Target, a dinitrogenase iron-molybdenum cofactor biosynthesis protein from unclassified Bacillota (possibly one domain of it): MKIAVASMQEEVSQHFGHCEKFKVFTIVDNAVTSVEEIINPAQHSHGQLPAMLMQYGVNIVIAGGIGTGAKQLLQKADILVYSGVNGNVEEAVHLYLSGKLVDANTDCGHHHGDDHNHGQHNGHHH

Starting design, a 91-residue minibinder: SSPREYLKRLFIEVLREFIEEFRELRRKGNKEEQRELIDDMIEFIEDYGGLGNPERARKMIDALKRGDFDAFAALLADLDDDEFLDFFLKN

Folding the sequences together gives this model.
Amino acid sequence: MKIAVASMQEEVSQHFGHCEKFKVFTIVDNAVTSVEEIINPAQHSHGQLPAMLMQYGVNIVIAGGIGTGAKQLLQKADILVYSGVNGNVEEAVHLYLSGKLVDANTDCGHHHGDDHNHGQHNGHHH
Amino acid sequence: SSPREYLKRLFIEVLREFIEEFRELRRKGNKEEQRELIDDMIEFIEDYGGLGNPERARKMIDALKRGDFDAFAALLADLDDDEFLDFFLKN
């Protein structure tokens, strides 16, 4: 299993598409066995990042912030997304492995069939 | 199929879901949620660049900024496999 963390130095980046790098943690038996870094090239289109992560075999993405469309794109590619995450990169991975990492930004509301309290504006229909 | 064709389908699916959500929000009359969704759509299109056709992407964004959703939907319906594939074949 591979976890990619959008990173700025040793901190979780607040910008999935504009991060300095992705730190990719390989997990076997709930333990980190290797860490690799993939530099985010400044010249590449944001649209190439999901393809790169899929080709690298990433299963999980951790980021501080991610656009709604990018999150939906990754989820449709069967990549789990934890957004709204702050702090140290290695601590975020540890929280995930212990079952304590929370996705602070759930998707916008459910599409049809769920009532939305639409005065709140982060409804989750899609 | 190639990874680029797979991403193209996912991108189109995301845009179609935005359209469906917008139609539902418009039917319910919540203007603030409509505006927020439009902003999300614009950001998504800007992030993925011209869709193989920068002029079409600009027209799509302009239509959304004016609230002309029918024009936006028409531009999306004109996306064909070749234009989208060209977008992802840029180096």

The site spans two target helices, one carrying Pro50, Ala51 and Met54 and the other running from Thr68 to Ala77, plus a loop containing His46 and Gly47. The binder's first helix lies against both target helices, while its second reaches the loop and the target's Gly69 and Leu73. All structures and binding effects here are model predictions, not experimental findings.

## Step 1: positions 17, 21 and 33

Changing the binder's glutamate 17 to lysine, glutamate 21 to lysine and glutamate 33 to glycine sends computed binding far down. Glu17 forms a salt bridge with the target's Lys76, while the other two only graze its histidine-rich tail. The variant has no reliable pose, but a lysine facing Lys76 plausibly turns attraction into repulsion.

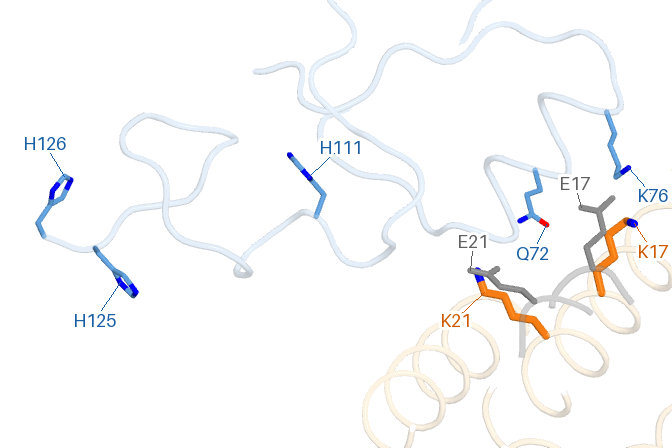
Glutamate 17 to lysine and glutamate 21 to lysine near the target's Gln72, Lys76 and His125, with old side chains gray, new ones orange and target residues blue. Only one of the repeated predictions is pictured each time, with dashes for its possible hydrogen bonds; the text goes by what most predictions agree on, which may be fewer bonds.

## Step 2: positions 11, 27 and 40

With phenylalanine 11 to tryptophan, arginine 27 to valine and aspartate 40 to asparagine, the design is predicted to bind worse. Phe11 and Asp40 only brush the target's Leu73 and Thr68, respectively, and Arg27 has no lasting contact. These light contacts do not explain the loss, and the new placement is uncertain.

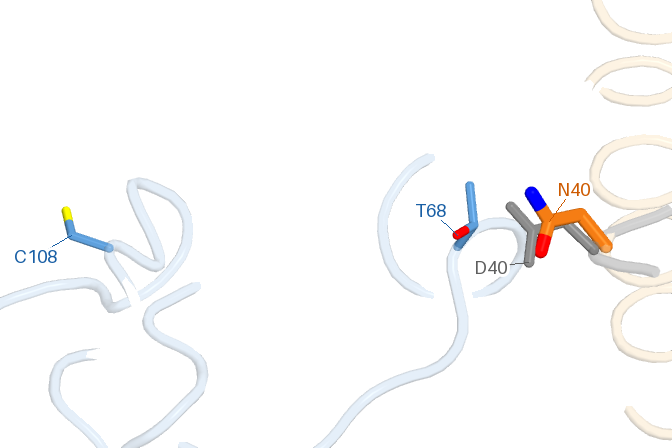
Aspartate 40 to asparagine, with the target's Thr68 and Cys108.

## Step 3: positions 32 and 90

Glutamate 32 to aspartate and lysine 90 to arginine leave computed binding about level. The pose shifts, but both changes preserve charge and neither position holds the target before or after. The starting design remains the running best.

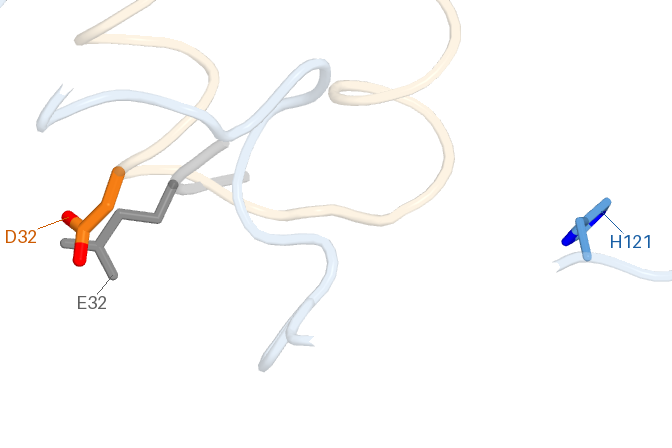
Glutamate 32 to aspartate, with the target's His121.

## Step 4: positions 21 and 50

After glutamate 21 to aspartate and glycine 50 to glutamate, computed binding goes up sharply, making this the running best. Neither new residue has a steady target contact, but the pose moves. The binder's Phe44 gains packing on the target's Leu73, and its Glu17 on Lys76. Meanwhile the binder's Tyr6 and Glu13 lose their polar links to Lys76, and its Phe18 leaves the target's Thr68. Replacing glycine may steady the second helix, though the contacts do not account for so large a gain.

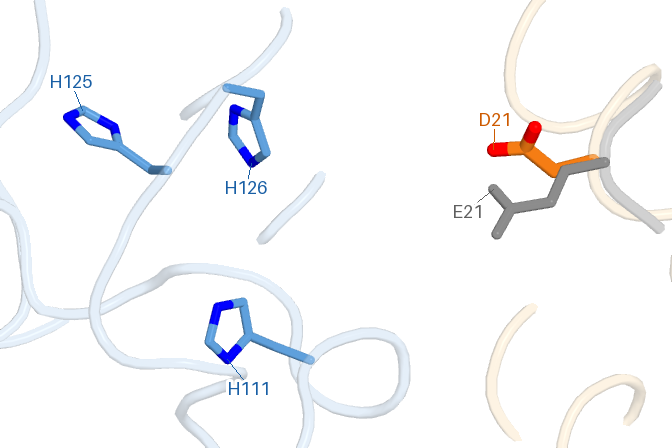
Glutamate 21 to aspartate, with the target's His111, His125 and His126.

## Step 5: positions 10, 18 and 44

Leucine 10 to asparagine, phenylalanine 18 to asparagine and phenylalanine 44 to leucine give a design predicted to bind far worse. Leu10 rests on the target's Leu73, Lys76 and Ala77, both phenylalanines cover its Gly69, and Phe44 also reaches its Leu73. Glycine leaves a flat patch of helix that suits broad rings, so smaller or polar replacements probably cover it poorly. No dependable pose emerges.

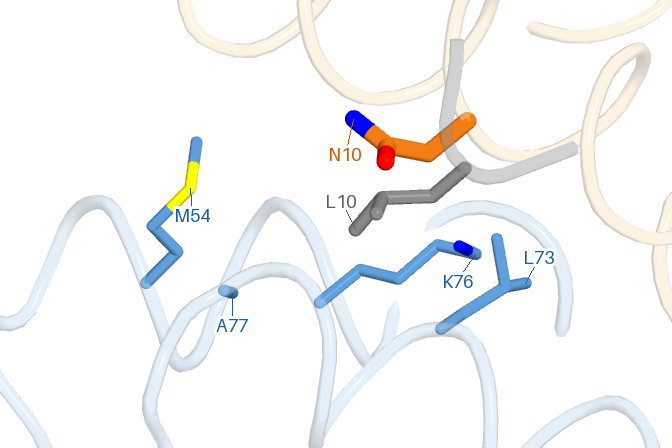
Leucine 10 to asparagine, with the target's Met54, Leu73, Lys76 and Ala77.

## Step 6: positions 10, 47 and 48

Computed binding goes down steeply with leucine 10 to tryptophan, aspartate 47 to threonine and tyrosine 48 to isoleucine. In the running best, the binder's Asp47 hydrogen-bonds to the target's His46 and, backbone to backbone, to its Gly47. The binder's Tyr48 spans the target's His46, Gly47, Pro50 and Ala70. The variant cannot be placed reliably. Its two β-branched residues may disturb this grip, and tryptophan may crowd the target helix.

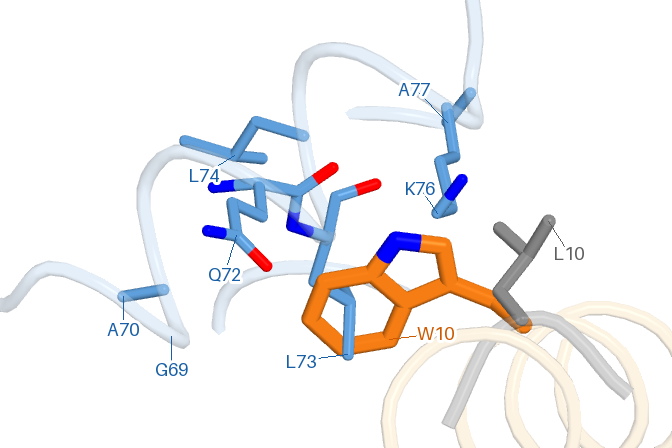
Leucine 10 to tryptophan, laid onto the earlier design's pose, with the target's Leu73, Lys76 and Ala77.

## Step 7: positions 13 and 47

The design with glutamate 13 to valine and aspartate 47 to leucine is predicted to bind much worse. Glu13 lies against the target's Lys76 and Asp47 bonds to its His46, so both changes remove an acid beside a basic or polar partner. That is a likely cost, though there is no trustworthy pose to inspect.

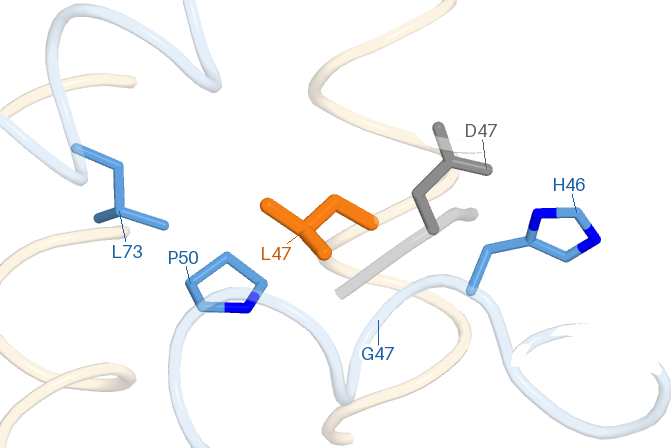
Aspartate 47 to leucine, with the target's His46, Gly47, Pro50 and Leu73.

## Step 8: positions 3, 17 and 51

Proline 3 to isoleucine, glutamate 17 to asparagine and leucine 51 to isoleucine are predicted to make the design bind better, and it becomes the running best. Where Pro3 only grazed the target's Gln55, Ile3 packs against its nonpolar Ala51 and Met54. Asn17 trades the salt bridge with the target's Lys76 for a hydrogen bond to its Gln72, and Ile51 newly meets its Gly47.

As the pose shifts, the binder's Tyr6 and Glu13 recover their links to Lys76, and its Leu7 gains packing on Met54. Wider nonpolar coverage may be helping, but no single change can be credited.

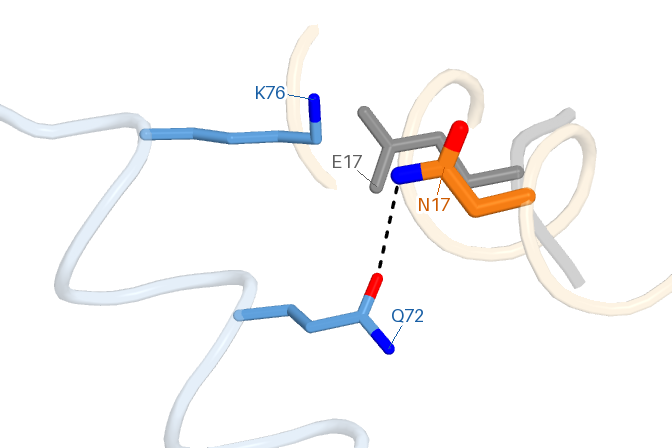
Glutamate 17 to asparagine, with the target's Gln72 and Lys76.

## Step 9: positions 6, 18 and 48

Tyrosine 6 to glutamate, phenylalanine 18 to isoleucine and tyrosine 48 to methionine bring computed binding far down. Three rings go at once: Tyr6 from the target's Met54 and Ala77, Phe18 from its Gly69, and Tyr48 from between its loop and Leu73. The new pose is unresolved, but lost packing is a reasonable suspect.

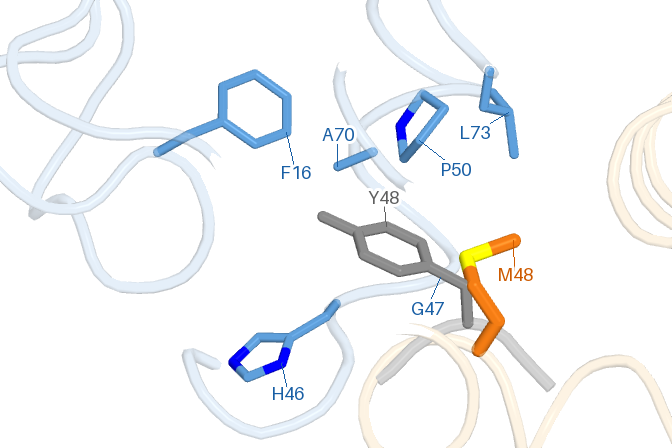
Tyrosine 48 to methionine, with the target's His46, Gly47, Pro50, Ala70 and Leu73.

## Step 10: positions 10, 11 and 50

With leucine 10 to asparagine, phenylalanine 11 to leucine and glutamate 50 to tyrosine, the binder is predicted to bind far worse. Leu10 covers the target's Lys76 and Ala77, and the binder's Glu50 now hydrogen-bonds to the target's Ser45. Asparagine probably suits the first contact poorly, and tyrosine may break the second. No firm pose is available to check either.

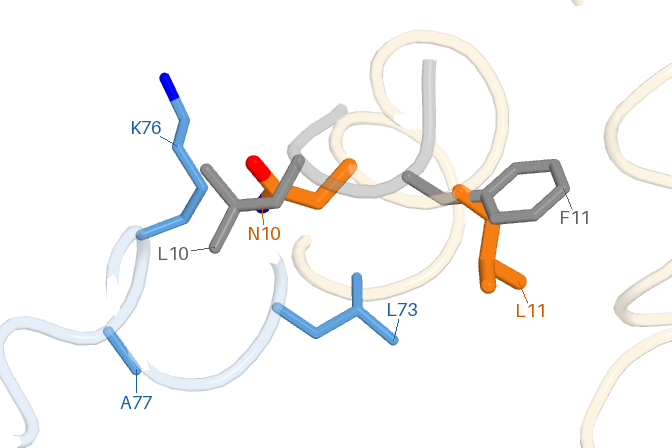
Leucine 10 to asparagine and phenylalanine 11 to leucine, with the target's Leu73, Lys76 and Ala77.

## Step 11: positions 10, 40 and 44

A large fall in computed binding follows leucine 10 to serine, aspartate 40 to glutamate and phenylalanine 44 to glutamate. Phe44 covers the target's Gly69, Ala70 and Leu73, which offer a carboxylate no countercharge, and serine is probably too small and polar to replace Leu10. The variant's position on the target is uncertain.

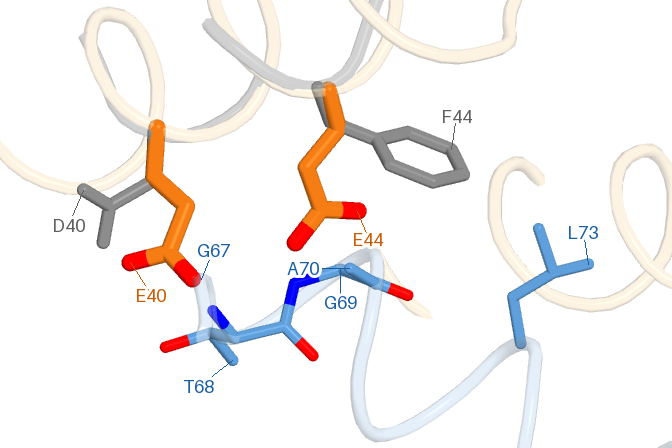
Phenylalanine 44 to glutamate and aspartate 40 to glutamate, laid onto the earlier design's pose, with the target's Thr68, Gly69, Ala70 and Leu73.

## Step 12: positions 10, 14 and 18

Leucine 10 to phenylalanine, valine 14 to tyrosine and phenylalanine 18 to methionine make a design predicted to bind much worse. Val14 nestles among the target's Gly69, Gln72, Leu73 and Lys76. With no convincing new pose, one inference is that rings at 10 and 14 are too bulky for the close fit between the helices.

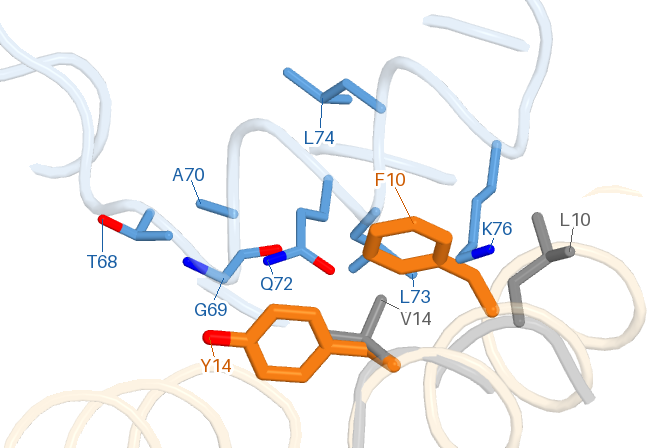
Valine 14 to tyrosine and leucine 10 to phenylalanine, laid onto the earlier design's pose, with the target's Gly69, Gln72, Leu73 and Lys76.

## Step 13: positions 7, 10 and 11

On changing leucine 7 to phenylalanine, leucine 10 to phenylalanine and phenylalanine 11 to tyrosine, computed binding goes down heavily. Phe7 keeps leucine's contacts with the target's Pro50, Ala51 and Met54 and adds Leu73 and Ala77, but Phe10 loses Ala77. In the shifted pose, the binder's Tyr6 and Val14 lose their hold on the target's Lys76, and its Phe44 leaves Ala70. A larger side chain can apparently touch more while unseating its neighbours.

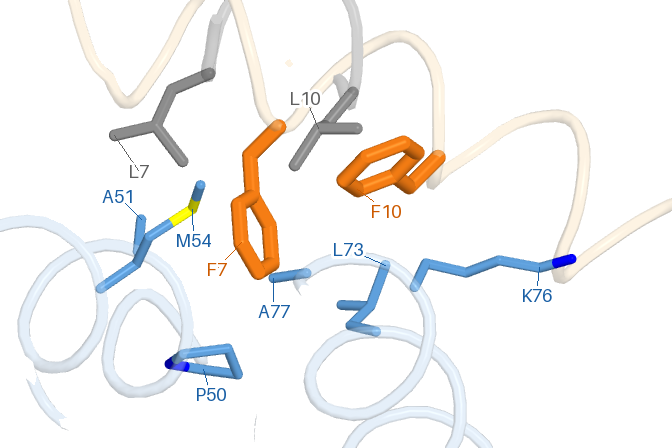
Leucine 7 to phenylalanine and leucine 10 to phenylalanine, with the target's Pro50, Met54, Leu73, Lys76 and Ala77.

## Step 14: positions 3, 7 and 44

The variant with isoleucine 3 to leucine, leucine 7 to tyrosine and phenylalanine 44 to lysine is predicted to bind far worse. Ile3 and Leu7 share the target's Ala51 and Met54, where tyrosine may be too large. Lysine brings a charge to the nonpolar patch under Phe44. The variant cannot be docked with confidence, so both explanations are tentative.

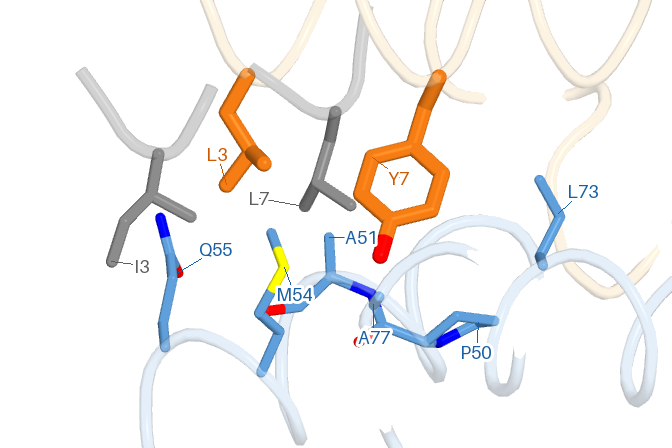
Leucine 7 to tyrosine and isoleucine 3 to leucine, with the target's Pro50, Ala51, Met54 and Gln55.

## Step 15: positions 6, 18 and 51

Computed binding hardly moves with tyrosine 6 to glutamine, phenylalanine 18 to tyrosine and isoleucine 51 to leucine, so the running best stays. Gln6 keeps the target's Met54 but loses Ala77 and the hydrogen bond to the Lys76 backbone. Tyr18 still covers the target's Gly69 and adds a hydrogen bond to its backbone, while Leu51 loses contact. The pose shifts, and the binder's Glu50 releases the target's Ser45. Gains may offset losses, but neither Tyr6 nor Ile51 appears indispensable.

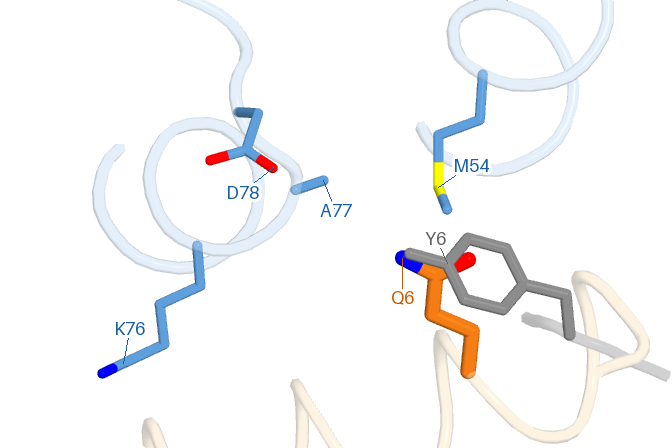
Tyrosine 6 to glutamine, with the target's Met54, Lys76, Ala77 and Asp78.

## Step 16: positions 50 and 53

Glutamate 50 to aspartate and asparagine 53 to aspartate leave the design predicted to bind about as well, and neither is kept. Asp50 retains the hydrogen bond to the target's Ser45 but no longer packs on its Gly47. Position 53, in a binder loop, has no steady contact either way. Either acid seems adequate at 50.

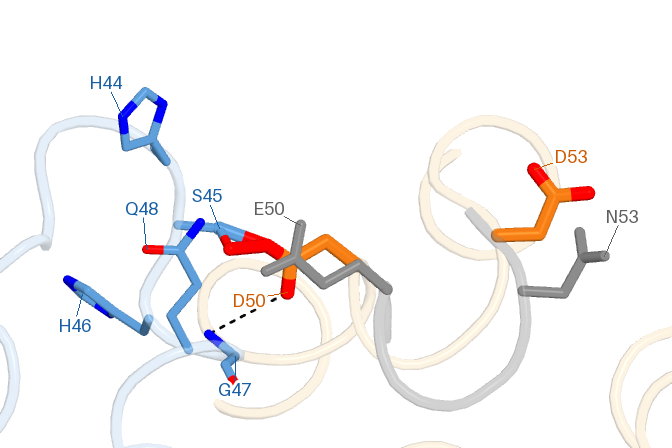
Glutamate 50 to aspartate and asparagine 53 to aspartate, with the target's Ser45, His46 and Gly47.

## Step 17: positions 14, 17 and 48

Valine 14 to asparagine, asparagine 17 to tryptophan and tyrosine 48 to serine drive computed binding far down. The variant has no settled pose. Asparagine puts a polar group into Val14's snug seat, tryptophan replaces the amide bonded to the target's Gln72, and serine probably leaves a gap beside the target's Pro50 and Leu73.

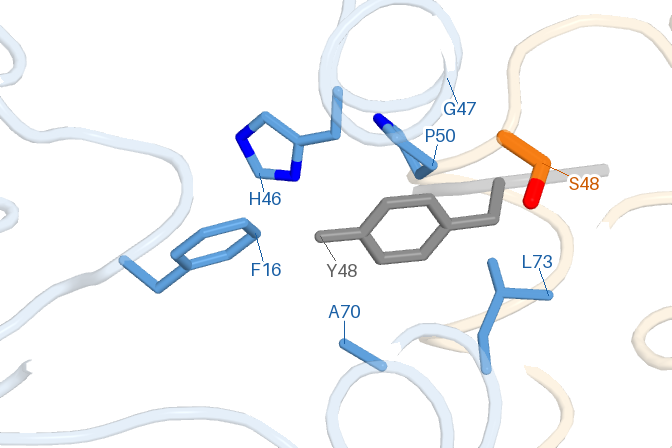
Tyrosine 48 to serine, laid onto the earlier design's pose, with the target's His46, Gly47, Pro50, Ala70 and Leu73.

## Step 18: positions 33, 52 and 56

With glutamate 33 to arginine, glycine 52 to alanine and arginine 56 to lysine, computed binding goes up, and this becomes the running best. Arg33 only skims the target's His112, and the other two positions have no steady target contact. Alanine may firm up the binder's second helix, but the contacts leave the gain unexplained.

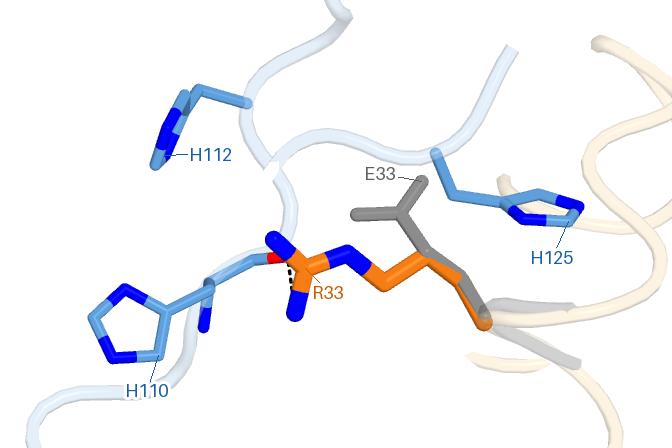
Glutamate 33 to arginine, with the old binder laid onto the new pose, near the target's His110, His112 and His125.

## Step 19: positions 10, 33 and 47

Leucine 10 to arginine, arginine 33 to methionine and aspartate 47 to tyrosine yield a design predicted to bind far worse. Arginine puts a positive charge beside the target's Lys76, and tyrosine removes the carboxylate bonded to its His46. Either could be costly, but no reliable pose distinguishes them.

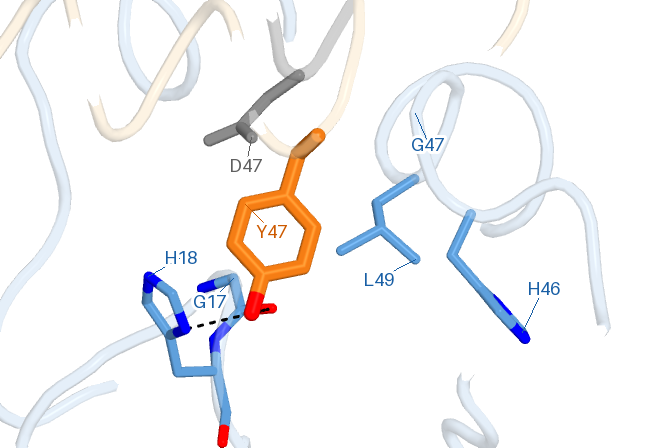
Aspartate 47 to tyrosine, with the target's His18, His46, Gly47 and Leu49.

## The final design

The best design overall carries the changes from steps 4, 8 and 18. It has a confidently modelled interface and is predicted to bind far better than the start.

Final sequence: SSIREYLKRLFIEVLRNFIEDFRELRRKGNKERQRELIDDMIEFIEDYGEIANPEKARKMIDALKRGDFDAFAALLADLDDDEFLDFFLKN

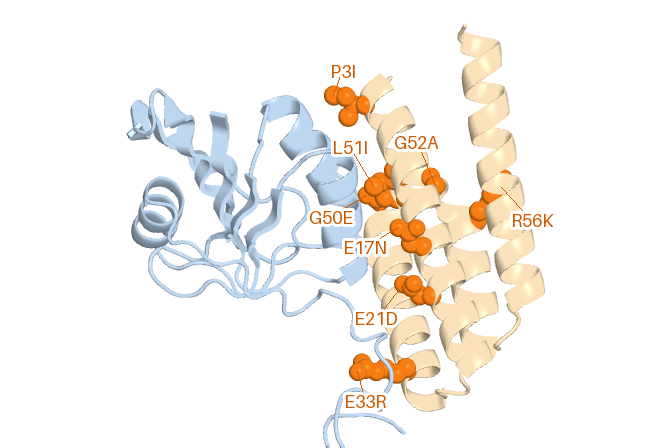
The whole final complex, with the target pale blue, the binder pale orange and side chains that differ from the start as orange spheres.

## What the predictions favor

Every step combines changes, so these preferences are inferred from patterns. On the binder's first helix, the predictions favor aliphatic side chains of modest size: Ile3 and Leu7 on the target's Ala51 and Met54, Leu10 on its Lys76 and Ala77, and Val14 against its Leu73. They favor rings at the binder's Phe18 (or tyrosine) and Phe44 over the target's Gly69, and at its Tyr48 between the target's loop and Leu73.

Around this core, the favored binder offers Glu13 to the target's Lys76, Asn17 to Gln72, Asp47 to His46 and an acid at 50 to Ser45. Binder positions 6 and 51 allow some variation. Replacing glycines in the second helix accompanies two predicted gains and may help indirectly.

The predictions disfavor rings at binder positions 7, 10 and 14, polar residues at 10 and 14, charges at 44, positive charge near the target's Lys76, and the loss of the binder's Asp47 or Tyr48.